Side-chain changes in a nanobody against a Blepharisma stoltei autophagy-related protein

The site on this autophagy-related protein posed a problem of mixed chemistry: its helices, strands and loops placed greasy and aromatic side chains beside charged ones. A binder had to cover the former without stranding the latter away from water. All structures and effects on binding described here were computed, and none was tested experimentally.

Target: MSESIMFNYKAQNPLEKRKAECESIMKSWPDRIPIILEKDPRSQLESIQKFKFLCPYDYTVQKFLTSIRLKVNLPKDVALFLFVNGIDLMTGDSTMKEIYERKKDEDGFIYLNYSDHPVLGG

Starting nanobody: QVQLQESGGGLVQPGGSLRLSCAASGRTSSNYVASWFRQAPGKEREFVATAGRSGGKTFYADSVQGRFTVSRDNAKNTVYLQMNSLKPEDTAVYYCAIYQLGRFLIYEVYWGQGTQVTVSS

Predicted structure:
Amino acid sequence: MSESIMFNYKAQNPLEKRKAECESIMKSWPDRIPIILEKDPRSQLESIQKFKFLCPYDYTVQKFLTSIRLKVNLPKDVALFLFVNGIDLMTGDSTMKEIYERKKDEDGFIYLNYSDHPVLGG
Amino acid sequence: QVQLQESGGGLVQPGGSLRLSCAASGRTSSNYVASWFRQAPGKEREFVATAGRSGGKTFYADSVQGRFTVSRDNAKNTVYLQMNSLKPEDTAVYYCAIYQLGRFLIYEVYWGQGTQVTVSS
């Protein structure tokens, strides 16, 4: 049986703790999007240790990718892809605000995976 | 790196008051968010109160609204939790947390080691 995508942050933190954290940061930075970013488990990239991000609401996906690329420490010739919940490939022209409003989790975070491969669904 | 030390916990009778302090040391920005959490034996850690960034809002869990007040002294890098009308169900280890925005859009969370509050006759 194939294992579904599971975020370590969710596995290690009960819902009430995640909601409380998210509420605190969103009330304090109302113009930012709270993001949990973890490696797609199918990717050979290294996992990042600091996985919690606050992205300005008006960034495009491309601008967000550019801002975090150095943190993910990818070689120059490696493409970086983002997926919401390990399923939906994010396109560079979309705004982070639009994606967040449609795909945010019940705890208030949006959960993203990074990968070196464009994984396509069905 | 930021280190947090809570203090002010202790044993108090129902109806009593305590004031907790959370002193931050290390590289803090003046623009951090501070929150208090608590954890009773056998229960999950739960939210208590938040002091927003400078000039920001405070907010409280329903269970402590009206009894607890959070405040901060930016000059001393210290956050306070004034706890009045204490009840046995407030018994817990109280933790402070600080959130601050870092480089590459990363935000960081730092936790204290906790201070015990016991409300019992």

Numbering ran sequentially along each chain, without an antibody scheme. Changes were made only in the binder, each time on the incumbent, the best design so far.

Design 1. The mutant T50M, Q100R, F104Y was classified as affinity-reducing in the prediction. In CDR2, M50 traded a hydrogen bond to target S24 for packing on target K27 and S28. In CDR3, R100 found no stable partner, and Y104 kept the contacts with target L70 and K71. The binder also shifted and its F59 left target K27, so no single cause stood out.

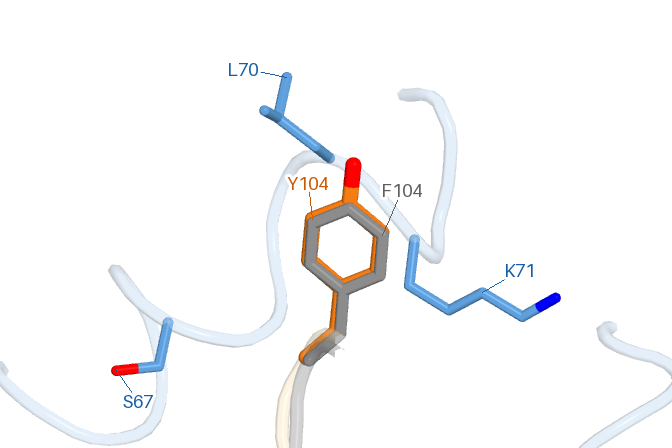
F104Y near target S67, L70 and K71, with the old side chain gray, the new one orange and target residues blue. In every panel, a dashed line is a polar contact in that particular model; the description keeps to bonds found in a majority of the models.

Design 2. What G52Y, L105K and I106D did was sharply reduce predicted binding. No reliable complex emerged. In CDR3, L105 had lain against target C55, P56, Y59, F64 and S67, and I106 against target K50, F53 and K71. Burying charges there may have been costly, as may adding a ring at CDR2 position 52, beside target S28.

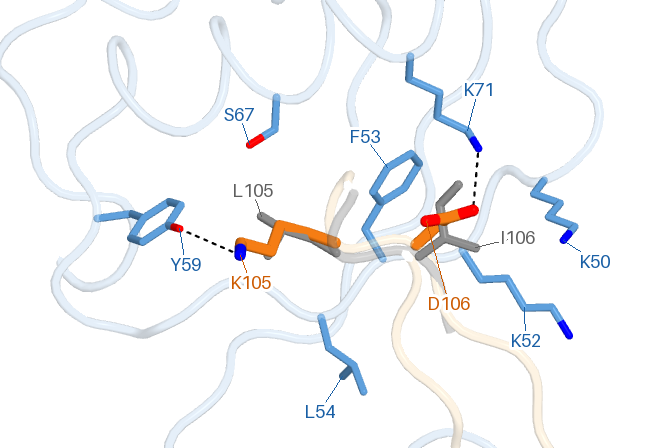
L105K and I106D near target K50, F53, L54, Y59 and K71.

Design 3. The predicted effect of F59Q, I106W and Y107V on affinity was detrimental. CDR3 V107 kept its backbone hydrogen bond to target K52 but lost the tyrosine's hydrogen bond to target E21 and its reach to target I25 and F109, a plausible cause. W106 retained the isoleucine's partners, while Q59 in CDR2 moved from target K27 to E23.

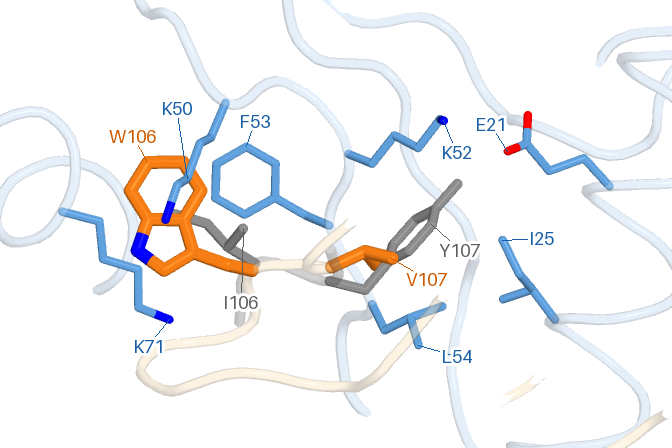
Y107V and I106W near target E21, I25, K52, F53 and K71.

Design 4. V33Y and I106V, when placed in the incumbent, shifted predicted binding very unfavorably. The binder's position became uncertain. V33 in CDR1 had sat against target S28 and W29, where a rigid ring may not have fitted. I106V removed only one carbon, although its share was not isolated.

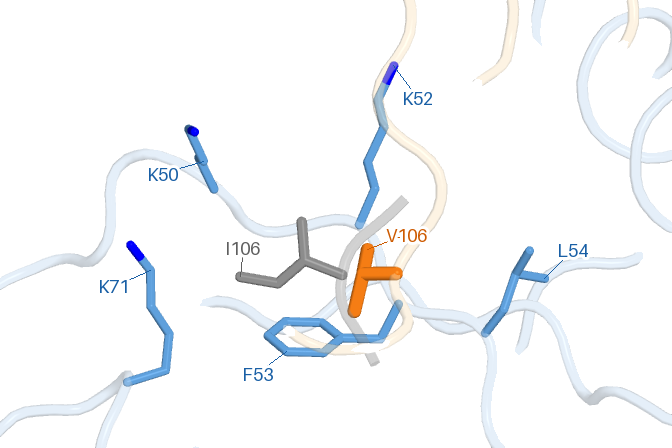
I106V, overlaid on the incumbent's pose, near target K50, F53 and K71.

Design 5. It seemed that N31G and L105G left predicted affinity lower. CDR1 position 31 only grazed target W29 before and after. G105 kept the backbone hydrogen bond to target L54 but gave up all the leucine's packing. That loss, or added flexibility from two glycines, may have mattered in this background.

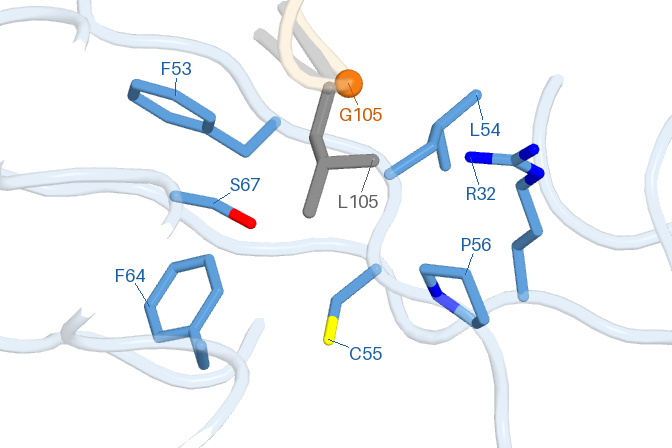
L105G near target L54, C55, P56, F64 and S67.

Design 6. The mutant G52E, Y107S was classed as strongly affinity-reducing in the model. It could not be placed dependably. Serine was presumably too short to cover target I25 and L54 or reach target E21 as Y107 had, and E52 added bulk and charge near target S28.

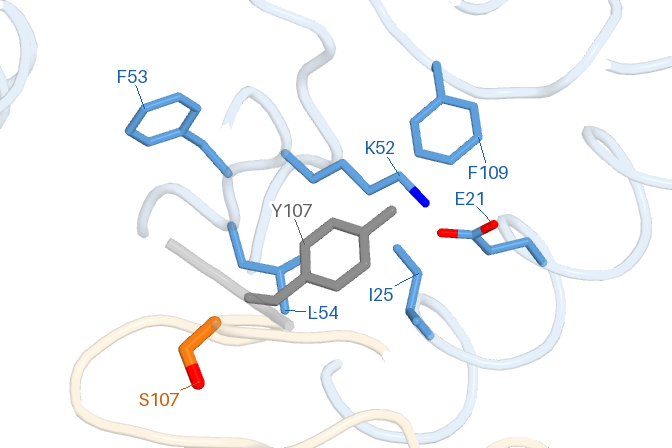
Y107S, overlaid on the incumbent's pose, near target E21, I25, L54 and F109.

Design 7. F59V and Y107R greatly reduced predicted binding. No trustworthy arrangement resulted. Arginine could in principle pair with target E21, but probably made a poor substitute for a ring among target I25, F53, L54 and F109. Valine also removed the ring that had rested on target K27.

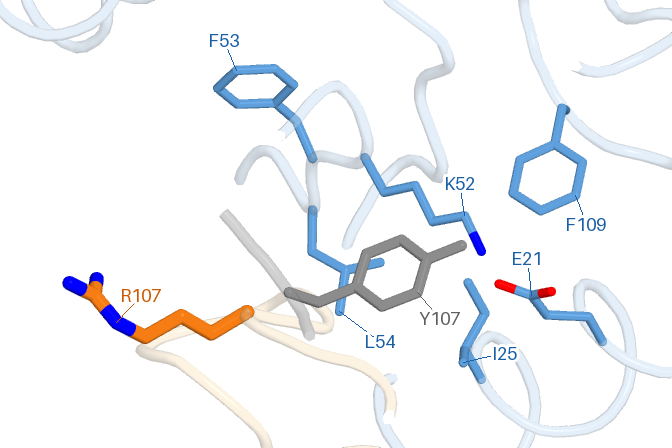
Y107R, overlaid on the incumbent's pose, near target E21, I25, F53 and F109.

Design 8. Little effect on affinity was expected from S35V and Y99L. V35 in CDR1 replaced a hydrogen bond to target S24 with packing. L99 in CDR3 kept target S24 and I25 and exchanged target E21 for W29. With a few contacts gained elsewhere, gains and losses apparently balanced, and the incumbent stayed.

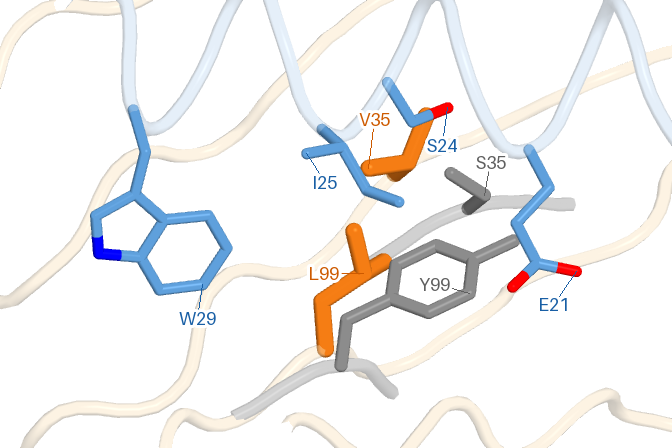
Y99L and S35V near target E21, S24, I25 and W29.

Design 9. Introduced into the incumbent, F59L and L101W moved predicted binding far in the unfavorable direction. The complex was poorly defined. L101 in CDR3 had nestled among target W29, R32 and L54, a space perhaps too small for tryptophan, although the loss of the binder's F59 ring could also have contributed.

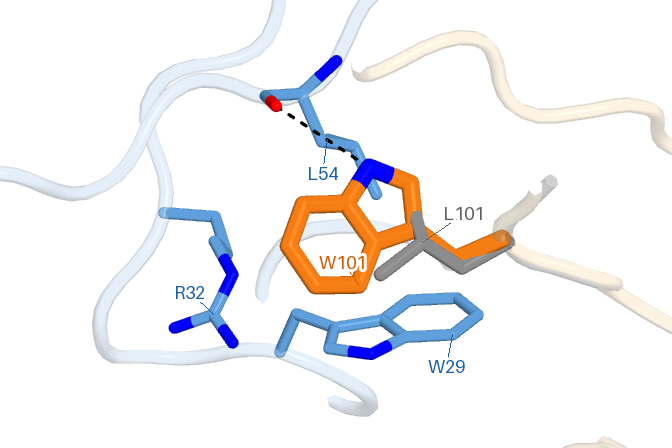
L101W near target W29, R32 and L54.

Design 10. L101F and F104Y appeared to leave predicted affinity lower. Both new rings kept their predecessors' partners: target W29, R32 and L54 for position 101, and target L70 and K71 for 104. The contacts did not explain the decline.

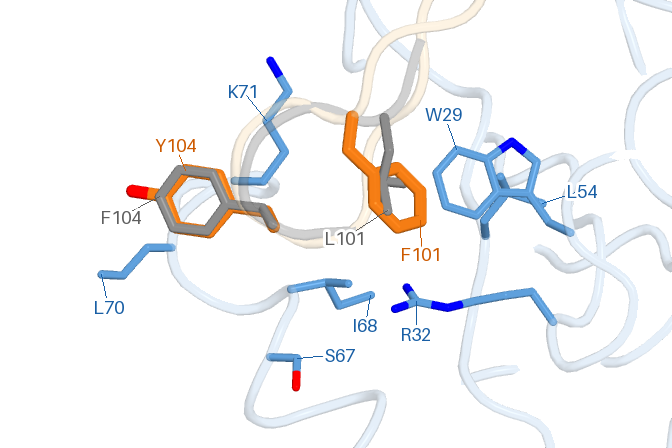
F104Y and L101F near target W29, R32, L54, L70 and K71.

Design 11. The mutant Y99F, I106T was classified as affinity-enhancing in the prediction. F99 kept target E21, S24 and I25 and added W29, suggesting that a ring without a hydroxyl suited this partly greasy patch. The smaller, polar T106 held target F53 and K71 but released K50. Neither change could be credited alone, and both entered the new incumbent.

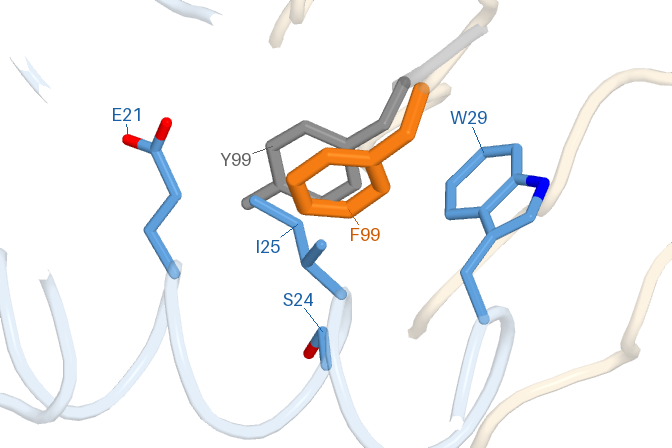
Y99F near target E21, S24, I25 and W29.

Design 12. What N31S, L105F and Y107K did was cut predicted binding severely. No credible complex formed. Lysine lacked the flat surface that Y107 had presented to target I25, F53 and L54, and F105 may have crowded the leucine's site. Position 31 had had little contact to lose.

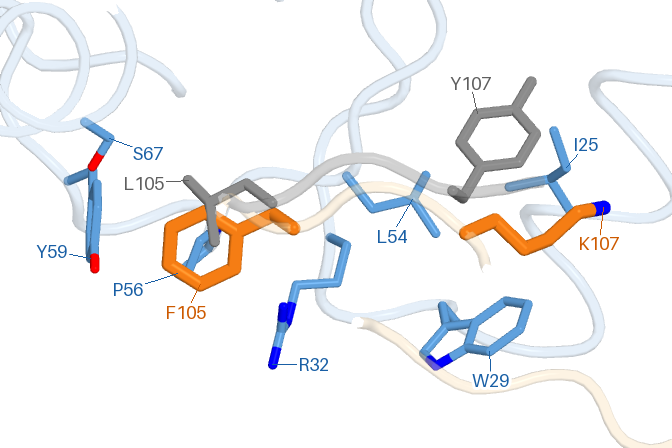
L105F and Y107K near target I25, L54, P56, Y59 and S67.

Design 13. The expected effect of V33M and F104D on affinity was negligible. Flexible M33 added target S24 to S28 and W29. D104 exchanged packing on target L70 and K71 for a salt bridge to that lysine, while binder L105 lost target Y59 and S67. These trades may have cancelled, and neither change was kept.

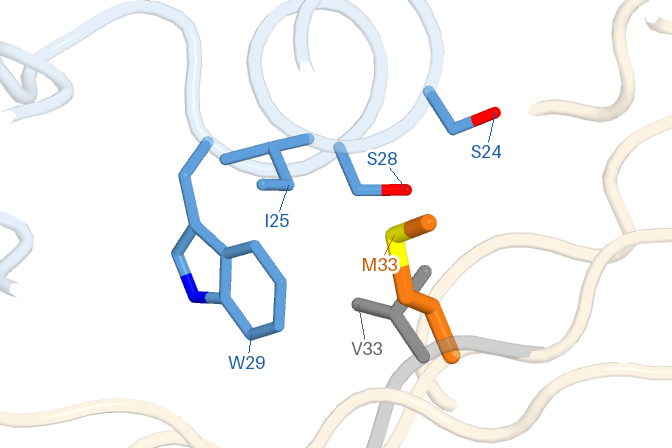
V33M near target S24, I25, S28 and W29.

Design 14. T28L, R53S and F104D, when placed in the incumbent, shifted predicted binding favorably. CDR1 position 28 had no lasting contact either way, and S53 in CDR2 gave up the arginine's contact with target W29. D104 both packed against target K71 and paired with its charge. Binder T106 regained target K50, while binder L105 again lost target Y59 and S67. The salt bridge plausibly helped, but had not sufficed in design 13. All three changes were carried forward.

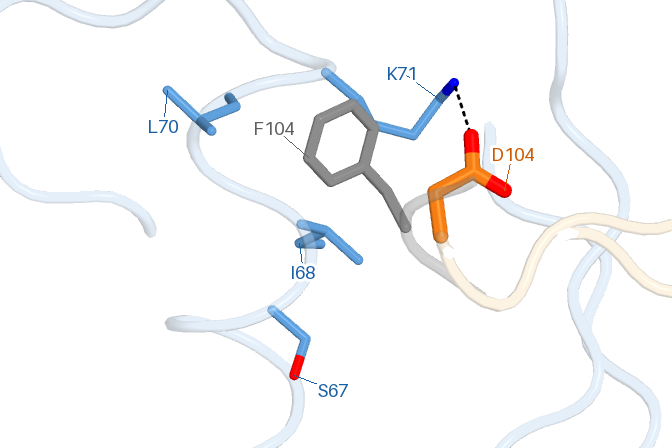
F104D near target S67, I68, L70 and K71.

Design 15. L101I, L105A and Y107H seemed to leave predicted affinity far lower. The binding geometry was unresolved. Histidine offered a smaller, more polar ring that may not have spanned target E21 and L54. Isoleucine altered the shape facing target W29, and alanine shortened the side chain touching target P56 and F64.

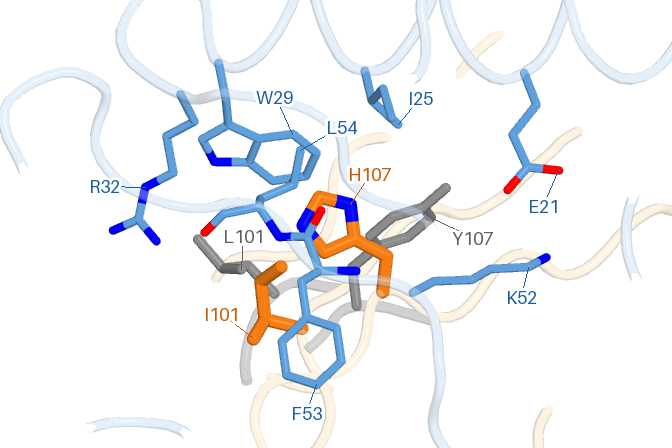
Y107H and L101I, overlaid on the incumbent's pose, near target E21, I25, W29 and L54.

Design 16. The mutant S35P, D104F fell in the affinity-reducing class, as modeled. F104 recovered target L70, and binder L105 recovered target Y59 and S67, but the salt bridge disappeared. P35 lost the hydrogen bond to target S24 and may have strained its own strand. Binder contacts with target E23, K27 and K50 also lapsed, so the cost could not be assigned to position 104 alone.

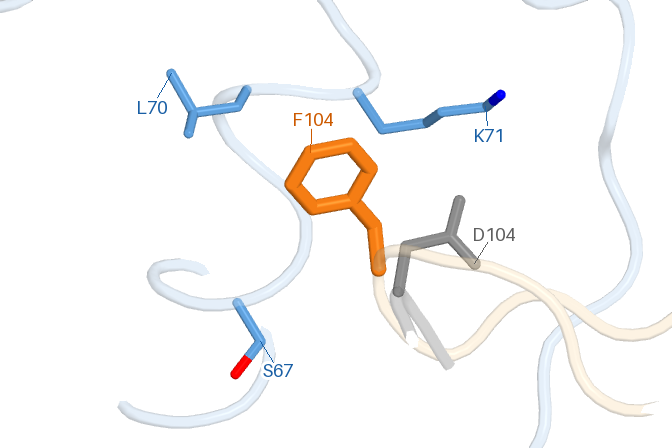
D104F near target S67, L70 and K71.

Design 17. L105G and V109S boosted predicted binding. CDR3 V109 had only brushed target E21 and K52, whereas S109 hydrogen-bonded to both, and framework W111 gained a hydrogen bond to target E21. G105 kept its backbone bond to target L54. The leucine had by then packed only on target P56 and F64, so removing it probably cost less than in design 5, and the new polar bonds may have outweighed that cost. Both changes were kept.

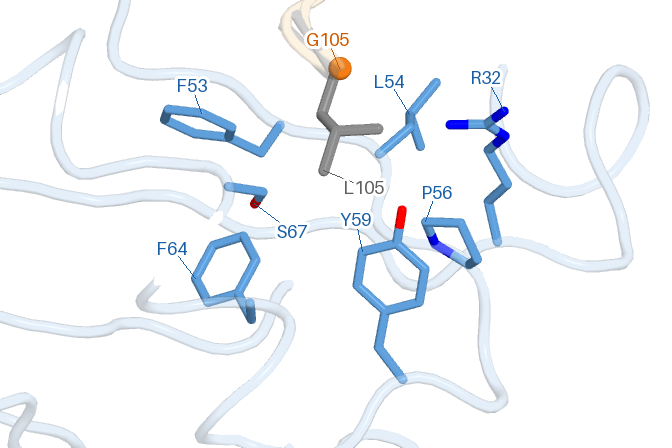
L105G near target L54, P56, Y59 and F64.

Design 17 was the best overall, with a confidently modeled interface and far better predicted binding than the start. It carried T28L, R53S, Y99F, F104D, L105G, I106T and V109S.

Final nanobody: QVQLQESGGGLVQPGGSLRLSCAASGRLSSNYVASWFRQAPGKEREFVATAGSSGGKTFYADSVQGRFTVSRDNAKNTVYLQMNSLKPEDTAVYYCAIFQLGRDGTYESYWGQGTQVTVSS

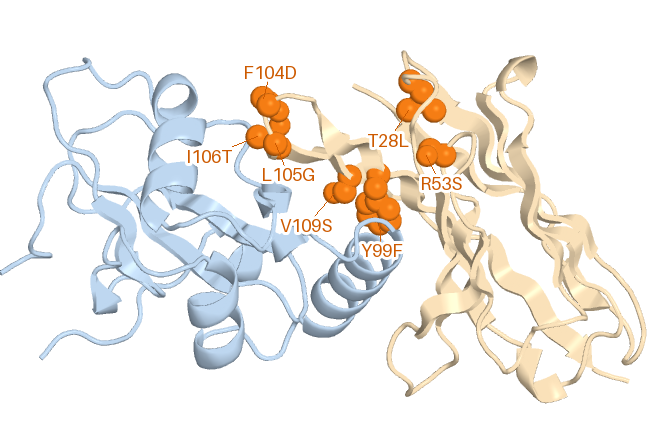
The final complex, with the target pale blue, the binder pale orange and side chains differing from the start as orange spheres.

The predictions favored a CDR3 joined to the target's K52–L54 strand through backbone hydrogen bonds from binder positions 105 and 107. Tyrosine at 107 appeared central, covering target I25, F53, L54 and F109 while bonding to E21. The binder's other favored nonpolar residues were F99 over target I25 and W29, L101 between target W29 and L54, V33 against target S28 and W29, and F59 on target K27.

Around this core, the predictions favored acidic and small polar groups: binder D104 for target K71, E108 for target K50, S109 for target E21 and K52, and T106 beside target F53. Position 105 could do without a side chain when accompanied by D104 and S109.

The changes to avoid were replacing Y107 or L101, enlarging G52, introducing charges at 105 and 106, and placing tyrosine at 33 or 104. Each appeared only in designs with poorer predicted binding, but always alongside other changes, so these preferences remained inferences.